# Side-chain changes in a minibinder against a DUF6892 domain

The starting design is an 86-residue helical minibinder set against a DUF6892 domain-containing protein from Flavobacteriaceae. Its first helix lies across a surface rich in acidic and aromatic residues, while its second helix and the loop after it add contacts alongside.

Target sequence: MEPITFTDFNFKLAVIQVLMYEKELIKPKFDLYEFVKQHQAREINIEDEGYDFIPEVTAYFENLKIDKNLATEVTEIYQDGGNEIYLELIRFWDGEDAAFDITSAKDAKQFPNLKRVTLFDASPELEDEFKNLGIEVEYL

Starting binder sequence: DRRRERIIRSIAKRIRLNLEYLLYKFEEGRRRGESSSEALESFISDLIDEHLHLYENVRRQYPNFNISLEEFSRIFIEELRKELGL

Along helix 1, the binder's Arg6, Lys13, Arg16 and Lys25 pair with target glutamates, and its Leu17, Tyr21 and Tyr24 rest on mostly nonpolar side chains. All structures and outcomes here are computed predictions, and none comes from an experiment. Each design is built on and compared with the reference, meaning the best design so far. Changes are always in the binder.

## Glycine in place of Arg6

Arg6, early in helix 1, forms a salt bridge with target Glu76 and lies against target Tyr78. When glycine is introduced, the complex is predicted to be weaker. No reliable pose emerges, but glycine can supply neither contact and may also loosen the helix. The starting design remains the reference.

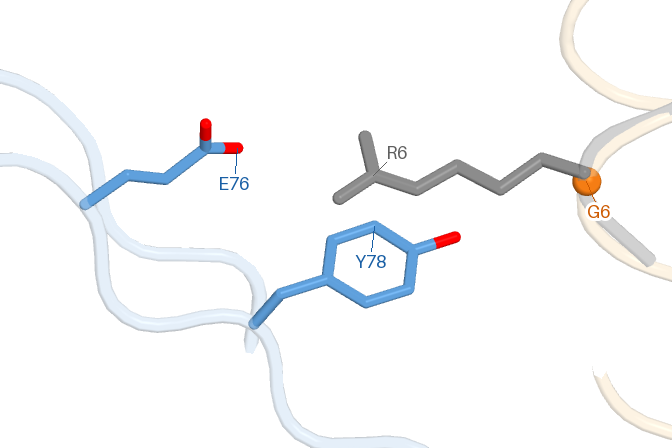
Glycine in place of Arg6 near target Glu76 and Tyr78, with the old side chain in gray, the new residue in orange and target residues in blue. These views use one predicted model apiece and draw its polar contacts as dashes; a bond that most other predictions lack is treated as absent in the text.

## Aspartate in place of Tyr62

Tyr62, in the loop after helix 2, hydrogen-bonds to target Asp80 and leans on target Leu140. Aspartate leaves the binder's predicted hold looser than the reference's. Its placement is uncertain, though a short, negative side chain would plausibly lose the packing and repel Asp80.

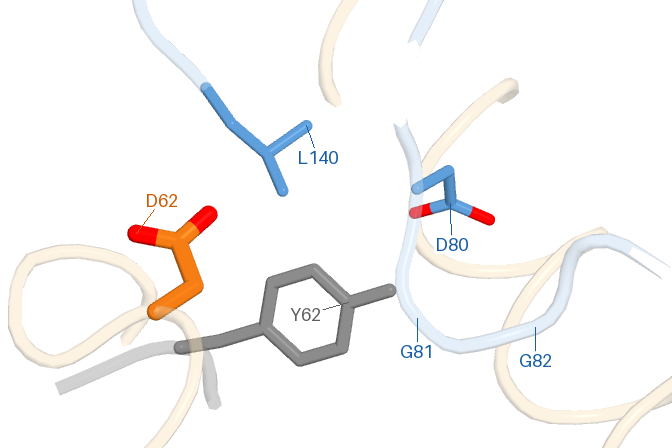
Aspartate in place of Tyr62, with target Asp80, Gly81, Gly82 and Leu140.

## Serine in place of Arg14, aspartate in place of Glu20

Both positions are in helix 1. Arg14 hydrogen-bonds to the target backbone at Gly81 and Trp93 and rests against target Gly82 and Leu87, while Glu20 has no steady partner. So, this design versus the reference: it is predicted to bind more weakly. There is no dependable pose to inspect. Losing arginine's reach is the likelier cause, although this pair alone cannot separate the changes.

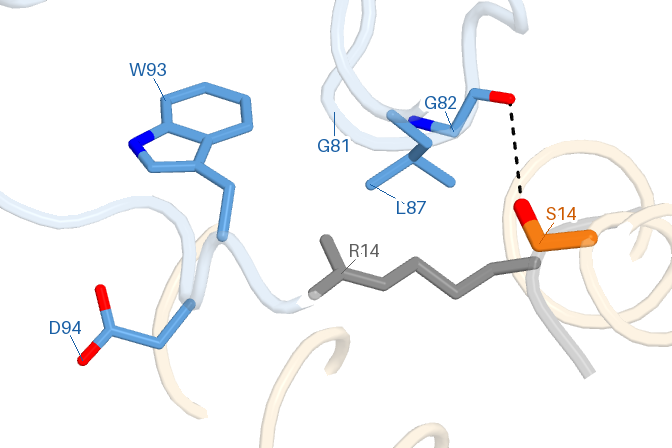
Serine in place of Arg14, with target Gly81, Gly82, Leu87, Trp93 and Asp94.

## Methionine in place of Gln61

Let's talk about methionine in place of Gln61, a helix 2 residue that sits against target Gly81. Predicted binding is about the same, so glutamine stays. Methionine covers the same glycine, suggesting that this contact needs no amide. Elsewhere, binder Arg14 slips off target Gly82 and binder Leu17 loses its backbone hydrogen bond to target Arg91, at no evident cost.

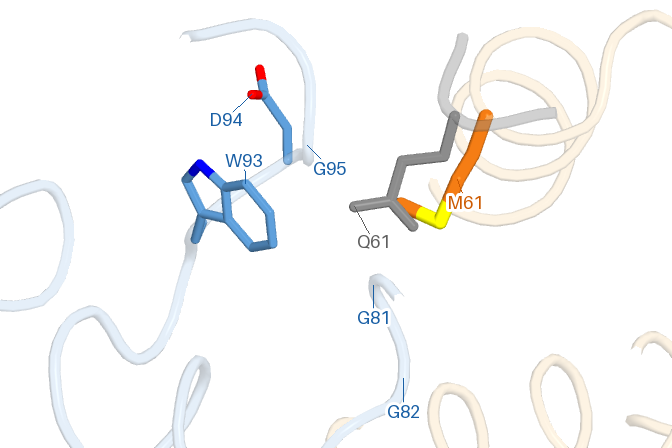
Methionine in place of Gln61, with target Gly81, Gly82, Trp93, Asp94 and Gly95.

## Histidine in place of Ser10

Ser10, in helix 1, hydrogen-bonds to target Asp80. Given histidine here, the design is expected to fall short of the reference. It cannot be placed on the target with confidence. A ring may simply be too large where a small hydroxyl already reaches the aspartate.

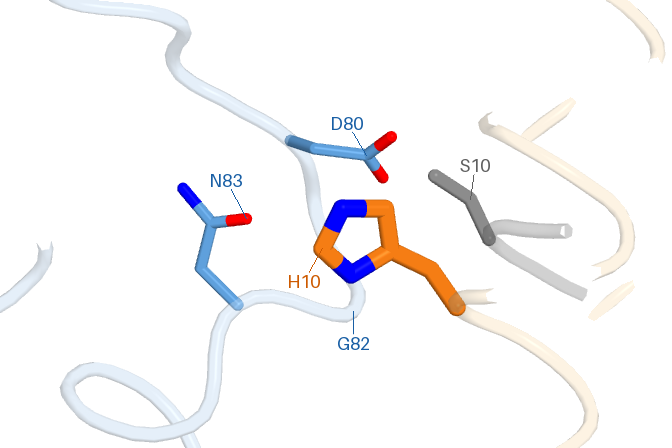
Histidine in place of Ser10, with target Asp80, Gly82 and Asn83.

## Aspartate in place of Glu20

Glu20, which has no lasting target contact, now changes alone. When aspartate is introduced, the modelled complex is about as tight as before, and the change is not kept. Asp20 just grazes target Tyr33, and nearby gains and losses seem to balance: binder Arg32 picks up a salt bridge to target Glu43, for example, while binder Arg16 loses its bridge to target Glu84. This points to serine at position 14 as the problem in the earlier pair.

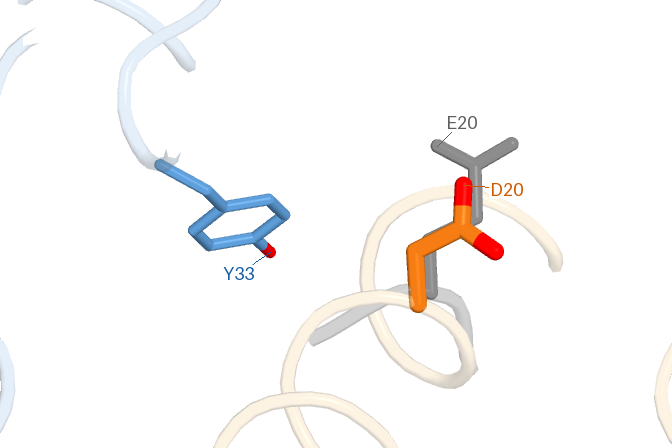
Aspartate in place of Glu20, with target Tyr33.

## Glutamate in place of Asn18

Asn18, midway along helix 1, only brushes target Arg91. Glutamate leaves the predicted hold on the target far tighter, and this design becomes the reference.

Glu18 forms a salt bridge with Arg91, a positive residue on an otherwise largely acidic site. Binder Lys13, Tyr24 and Lys25 also gain packing against target Glu84, Ile46 and Glu47, respectively. The new charge pair probably helps seat the helix along its length.

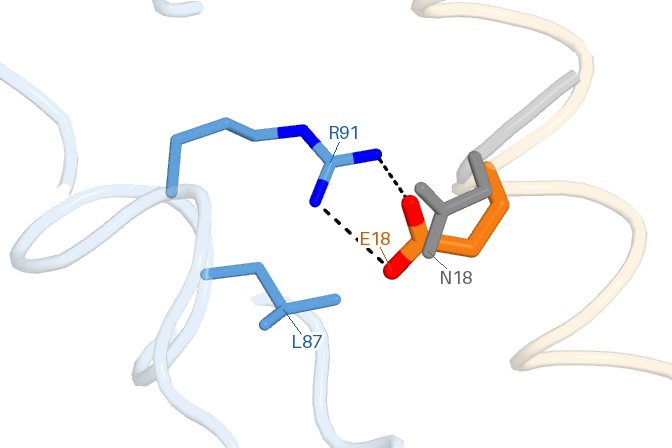
Glutamate in place of Asn18, with target Leu87 and Arg91.

## Isoleucine in place of Tyr21

Tyr21, a turn further along, nestles among target Tyr33, Ile46, Arg91 and Phe92. So, isoleucine versus the reference: predicted binding is far weaker. No trustworthy pose results. Isoleucine is hydrophobic too, but its short, branched shape probably cannot span this patch as a flat ring does.

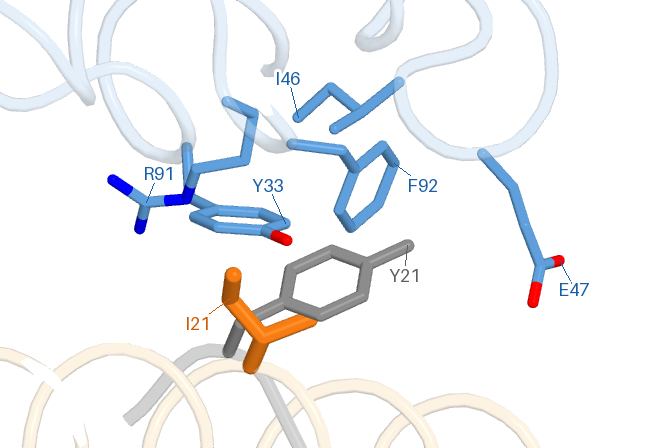
Isoleucine in place of Tyr21, with target Tyr33, Ile46, Glu47, Arg91 and Phe92.

## Phenylalanine in place of Leu17, valine in place of Asn57

Let's take these two together. Leu17 in helix 1 contacts target Glu84 and Leu87, and its backbone hydrogen-bonds to target Arg91. Asn57 in helix 2 scarcely reaches target Asp94. The pair hurts predicted binding and is dropped.

Val57 settles against Asp94. Phe17 keeps leucine's packing partners and adds Arg91, but the backbone hydrogen bond disappears, as do the salt bridge from binder Glu18 and the contacts of binder Arg14 with target Gly81 and Gly82. The larger ring may be crowding its neighbours, though neither change is tested alone.

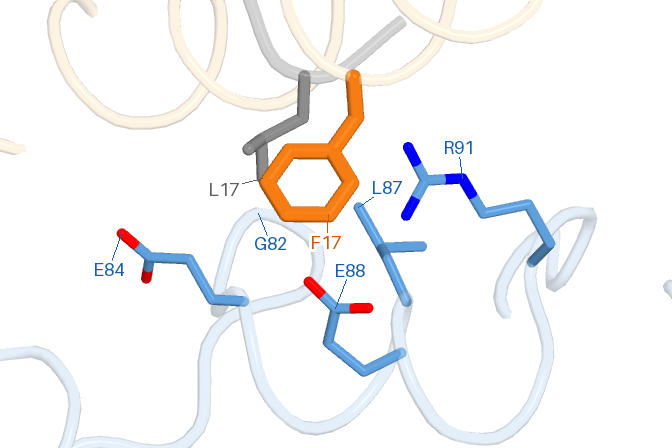
Phenylalanine in place of Leu17, with target Gly82, Glu84, Leu87, Glu88 and Arg91.

## Histidine in place of Arg3, asparagine in place of Arg32

These sit at opposite ends of helix 1. Arg3 lightly touches target Tyr139 and Leu140, and Arg32 forms a salt bridge with target Glu43. Given both changes, the design is expected to fall far short of the reference.

His3 hydrogen-bonds to target Tyr78 and Glu138 and rests on Leu140, while Asn32 finds no partner. More contacts appear near the binder's N-terminus, yet its Arg14 loses target Gly81 and Gly82. Gains at one end may come at the expense of the middle and far end, but the blame cannot be assigned to either change.

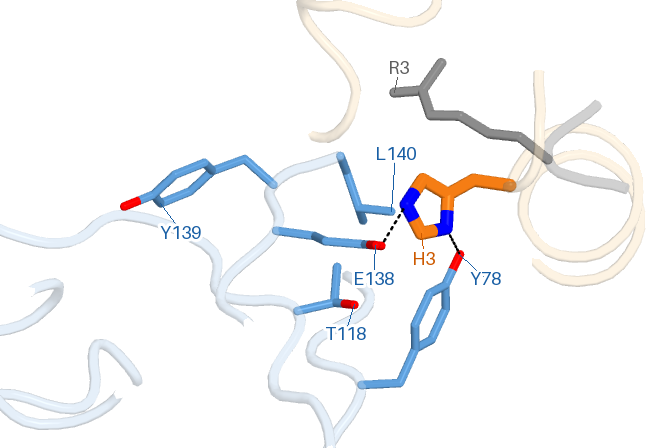
Histidine in place of Arg3, with target Tyr78, Thr118, Glu138, Tyr139 and Leu140.

## Tyrosine in place of Ser10

Ser10 still hydrogen-bonds to target Asp80 in the reference. When tyrosine is introduced, the predicted complex is far weaker, with no well-defined pose. Tyrosine has a hydroxyl, but carries it much farther from the helix. Together with the histidine result, this suggests there is little room here.

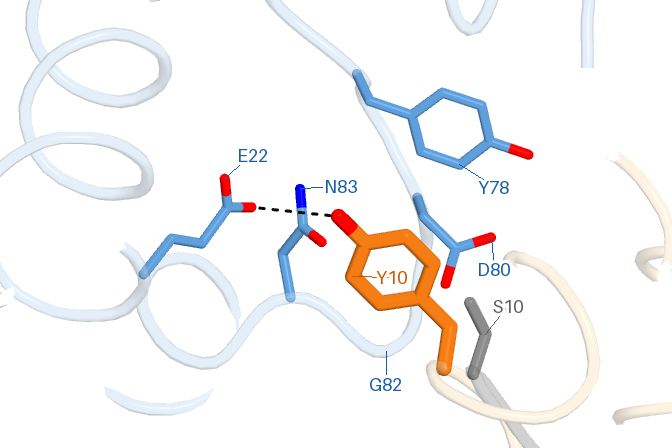
Tyrosine in place of Ser10, with target Glu22, Tyr78, Asp80, Gly82 and Asn83.

## Tyrosine in place of Lys13

Lys13, in helix 1, lies along target Glu84 and forms a salt bridge with it. Tyrosine leaves the modelled hold far looser. The new contacts cannot be read reliably, but a rigid, neutral ring gives up the charge pair and may fit poorly where a flexible chain lay.

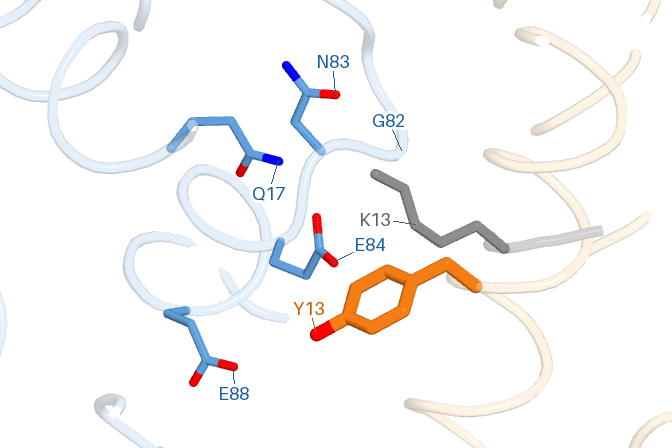
Tyrosine in place of Lys13, with target Gln17, Gly82, Asn83, Glu84 and Glu88.

## Lysine in place of Arg14

Arg14 links the target backbone at Gly81 and Trp93 while touching target Gly82 and Leu87. So, lysine versus the reference: the design is predicted to bind far more weakly.

Lys14 keeps only the bond to Gly81, and binder Glu18 and Tyr21 both lose target Arg91. Positive charge alone is apparently not enough. Arginine's broad guanidinium group can donate hydrogen bonds to well-separated acceptors, which is likely what this site needs.

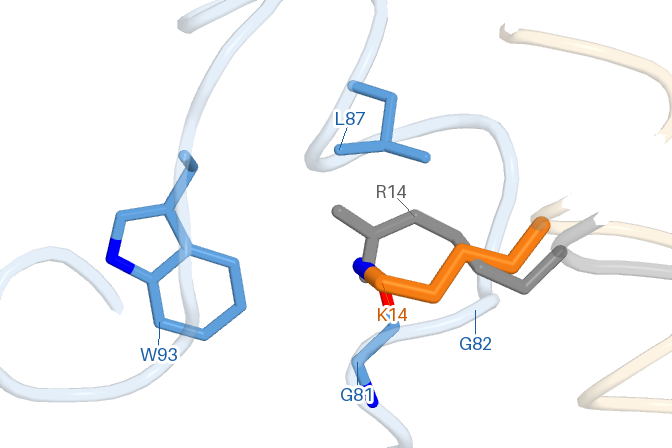
Lysine in place of Arg14, with target Gly81, Gly82, Leu87 and Trp93.

## Isoleucine in place of Asn57

Let's turn to isoleucine in place of Asn57, which makes only glancing contact with target Asp94. It helps predicted binding and joins Glu18 in the new reference.

Ile57 packs against Asp94 with no other contacts changing. A closer fit is the likely reason, perhaps aided by isoleucine suiting a helix better than asparagine. Valine made the same contact earlier, which adds to the suspicion that Phe17 caused that pair's decline.

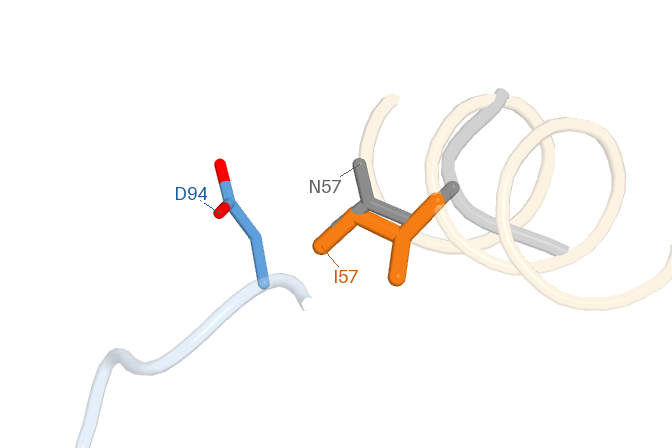
Isoleucine in place of Asn57, with target Asp94.

## Valine in place of Arg16

In this reference, Arg16 of helix 1 only skims target Glu84. Given valine, the design is expected to bind less well than the reference. Val16 has no steady target contact, and binder Arg14 loses both hydrogen bonds to the target backbone. The faint original contact hardly explains this. Valine's lower helix propensity or the loss of positive charge may contribute.

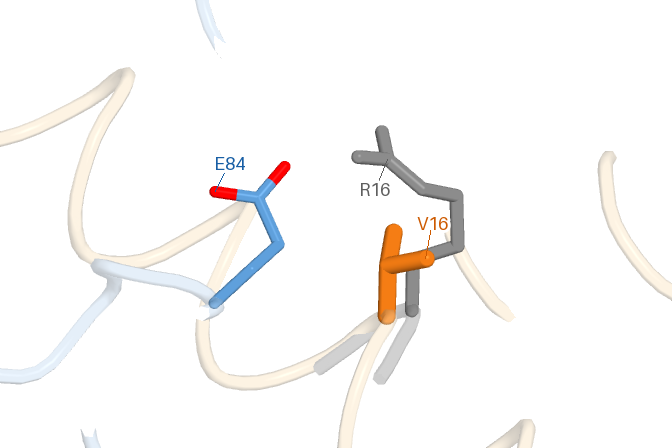
Valine in place of Arg16, with target Glu84.

## Glutamates in place of Arg6 and Arg14

Arg6 engages target Glu76 and Tyr78, though it sits close to the like charge of target Arg116. Arg14 holds the target backbone at Gly81 and Trp93. When both glutamates are introduced, the complex is predicted to be far weaker.

Glu6 has no steady partner, Glu14 retains only a contact with target Gly82, and binder Arg60 loses a salt bridge to target Asp94. Carboxylates are probably poor matches for acidic side chains and backbone oxygens, although each change's share is unknown.

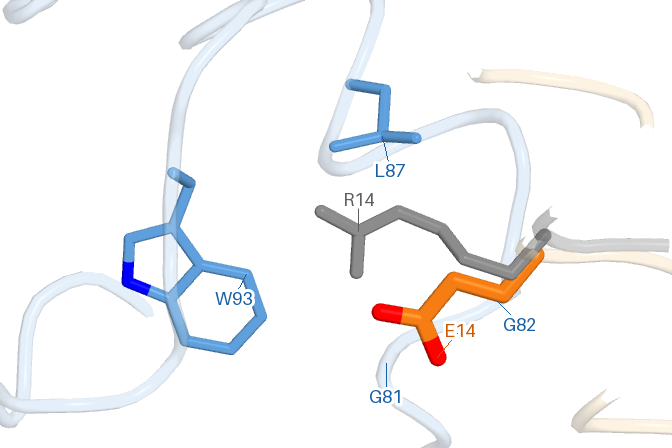
Glutamate in place of Arg14, with target Gly81, Gly82, Leu87 and Trp93.

## Tyrosine in place of Ile7, aspartate in place of Glu18

In helix 1, Ile7 grazes target Tyr78 and Glu18 pairs with target Arg91. The two changes leave the predicted hold about as it was, so the reference stands.

Asp18 preserves the salt bridge, Tyr7 rests on target Leu140, and binder Asn64 gains a hydrogen bond to that leucine's backbone. Either acid seems able to reach Arg91, though opposing effects of the two changes could be cancelling.

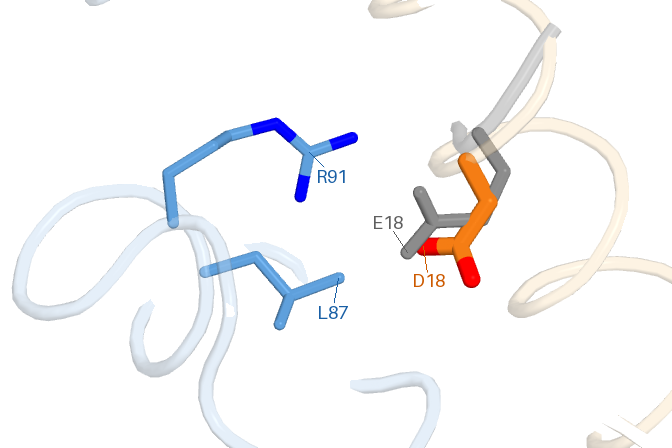
Aspartate in place of Glu18, with target Leu87 and Arg91.

## Tyrosine in place of Ile7, arginine in place of His53

Ile7 has its slight contact with target Tyr78, and His53 in helix 2 has no steady one. So, this design versus the reference: it is predicted to bind more tightly, and both changes are kept.

Arg53 hydrogen-bonds to the backbone of target Phe92, whereas Tyr7 hardly meets target Leu140. Binder Tyr21 gains packing against target Glu47, and binder Tyr62 adds a hydrogen bond to the backbone of target Gly81. Arginine's longer reach is a plausible explanation, but no design isolates it.

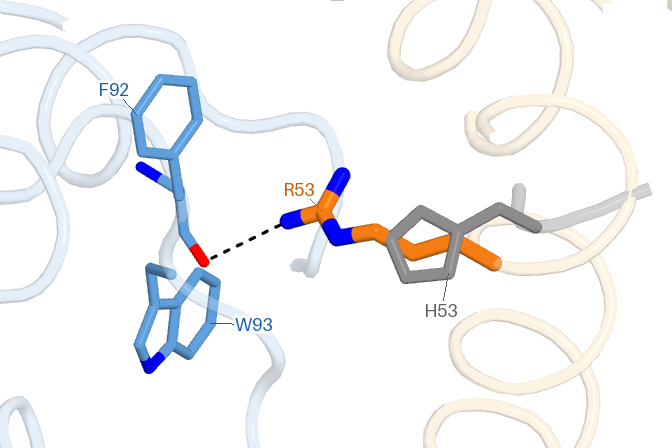
Arginine in place of His53, with target Phe92 and Trp93.

## The resulting design

The best design overall has tyrosine in place of Ile7, glutamate in place of Asn18, arginine in place of His53 and isoleucine in place of Asn57. It is predicted to bind far better than the start, and its interface is modelled with confidence.

Final binder sequence: DRRRERYIRSIAKRIRLELEYLLYKFEEGRRRGESSSEALESFISDLIDEHLRLYEIVRRQYPNFNISLEEFSRIFIEELRKELGL

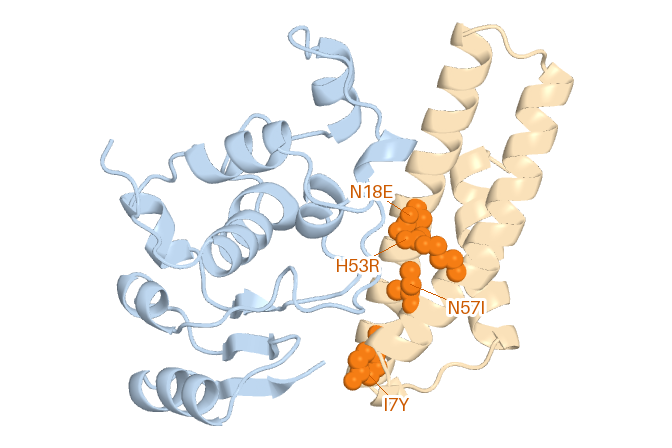
The whole final complex, with the target in pale blue, the binder in pale orange and side chains that differ from the start as orange spheres.

## What this target wants from a binder

The predictions favor a mostly positive helix 1, with binder Arg6, Lys13, Lys25 and Arg32 facing target Glu76, Glu84, Glu47 and Glu43, respectively. The key exception is an acid at position 18 for target Arg91. Position 14 favors arginine specifically, apparently to bridge two stretches of target backbone.

Shape matters too. The favored binder keeps a small serine at 10 and a tyrosine at 62 for target Asp80, a leucine at 17, and a tyrosine at 21 for the patch around target Tyr33 and Phe92. On helix 2, the predictions favor isoleucine at 57 and, less certainly, arginine at 53. Positions 20 and 61 tolerate the changes tried.

The predictions argue against rings at 10 or 13, isoleucine at 21, valine at 16, glycine at 6 and acids aimed at the target's acidic patches. They also advise caution with any change that costs Arg14 its hydrogen bonds to the target backbone, even when it adds contacts elsewhere.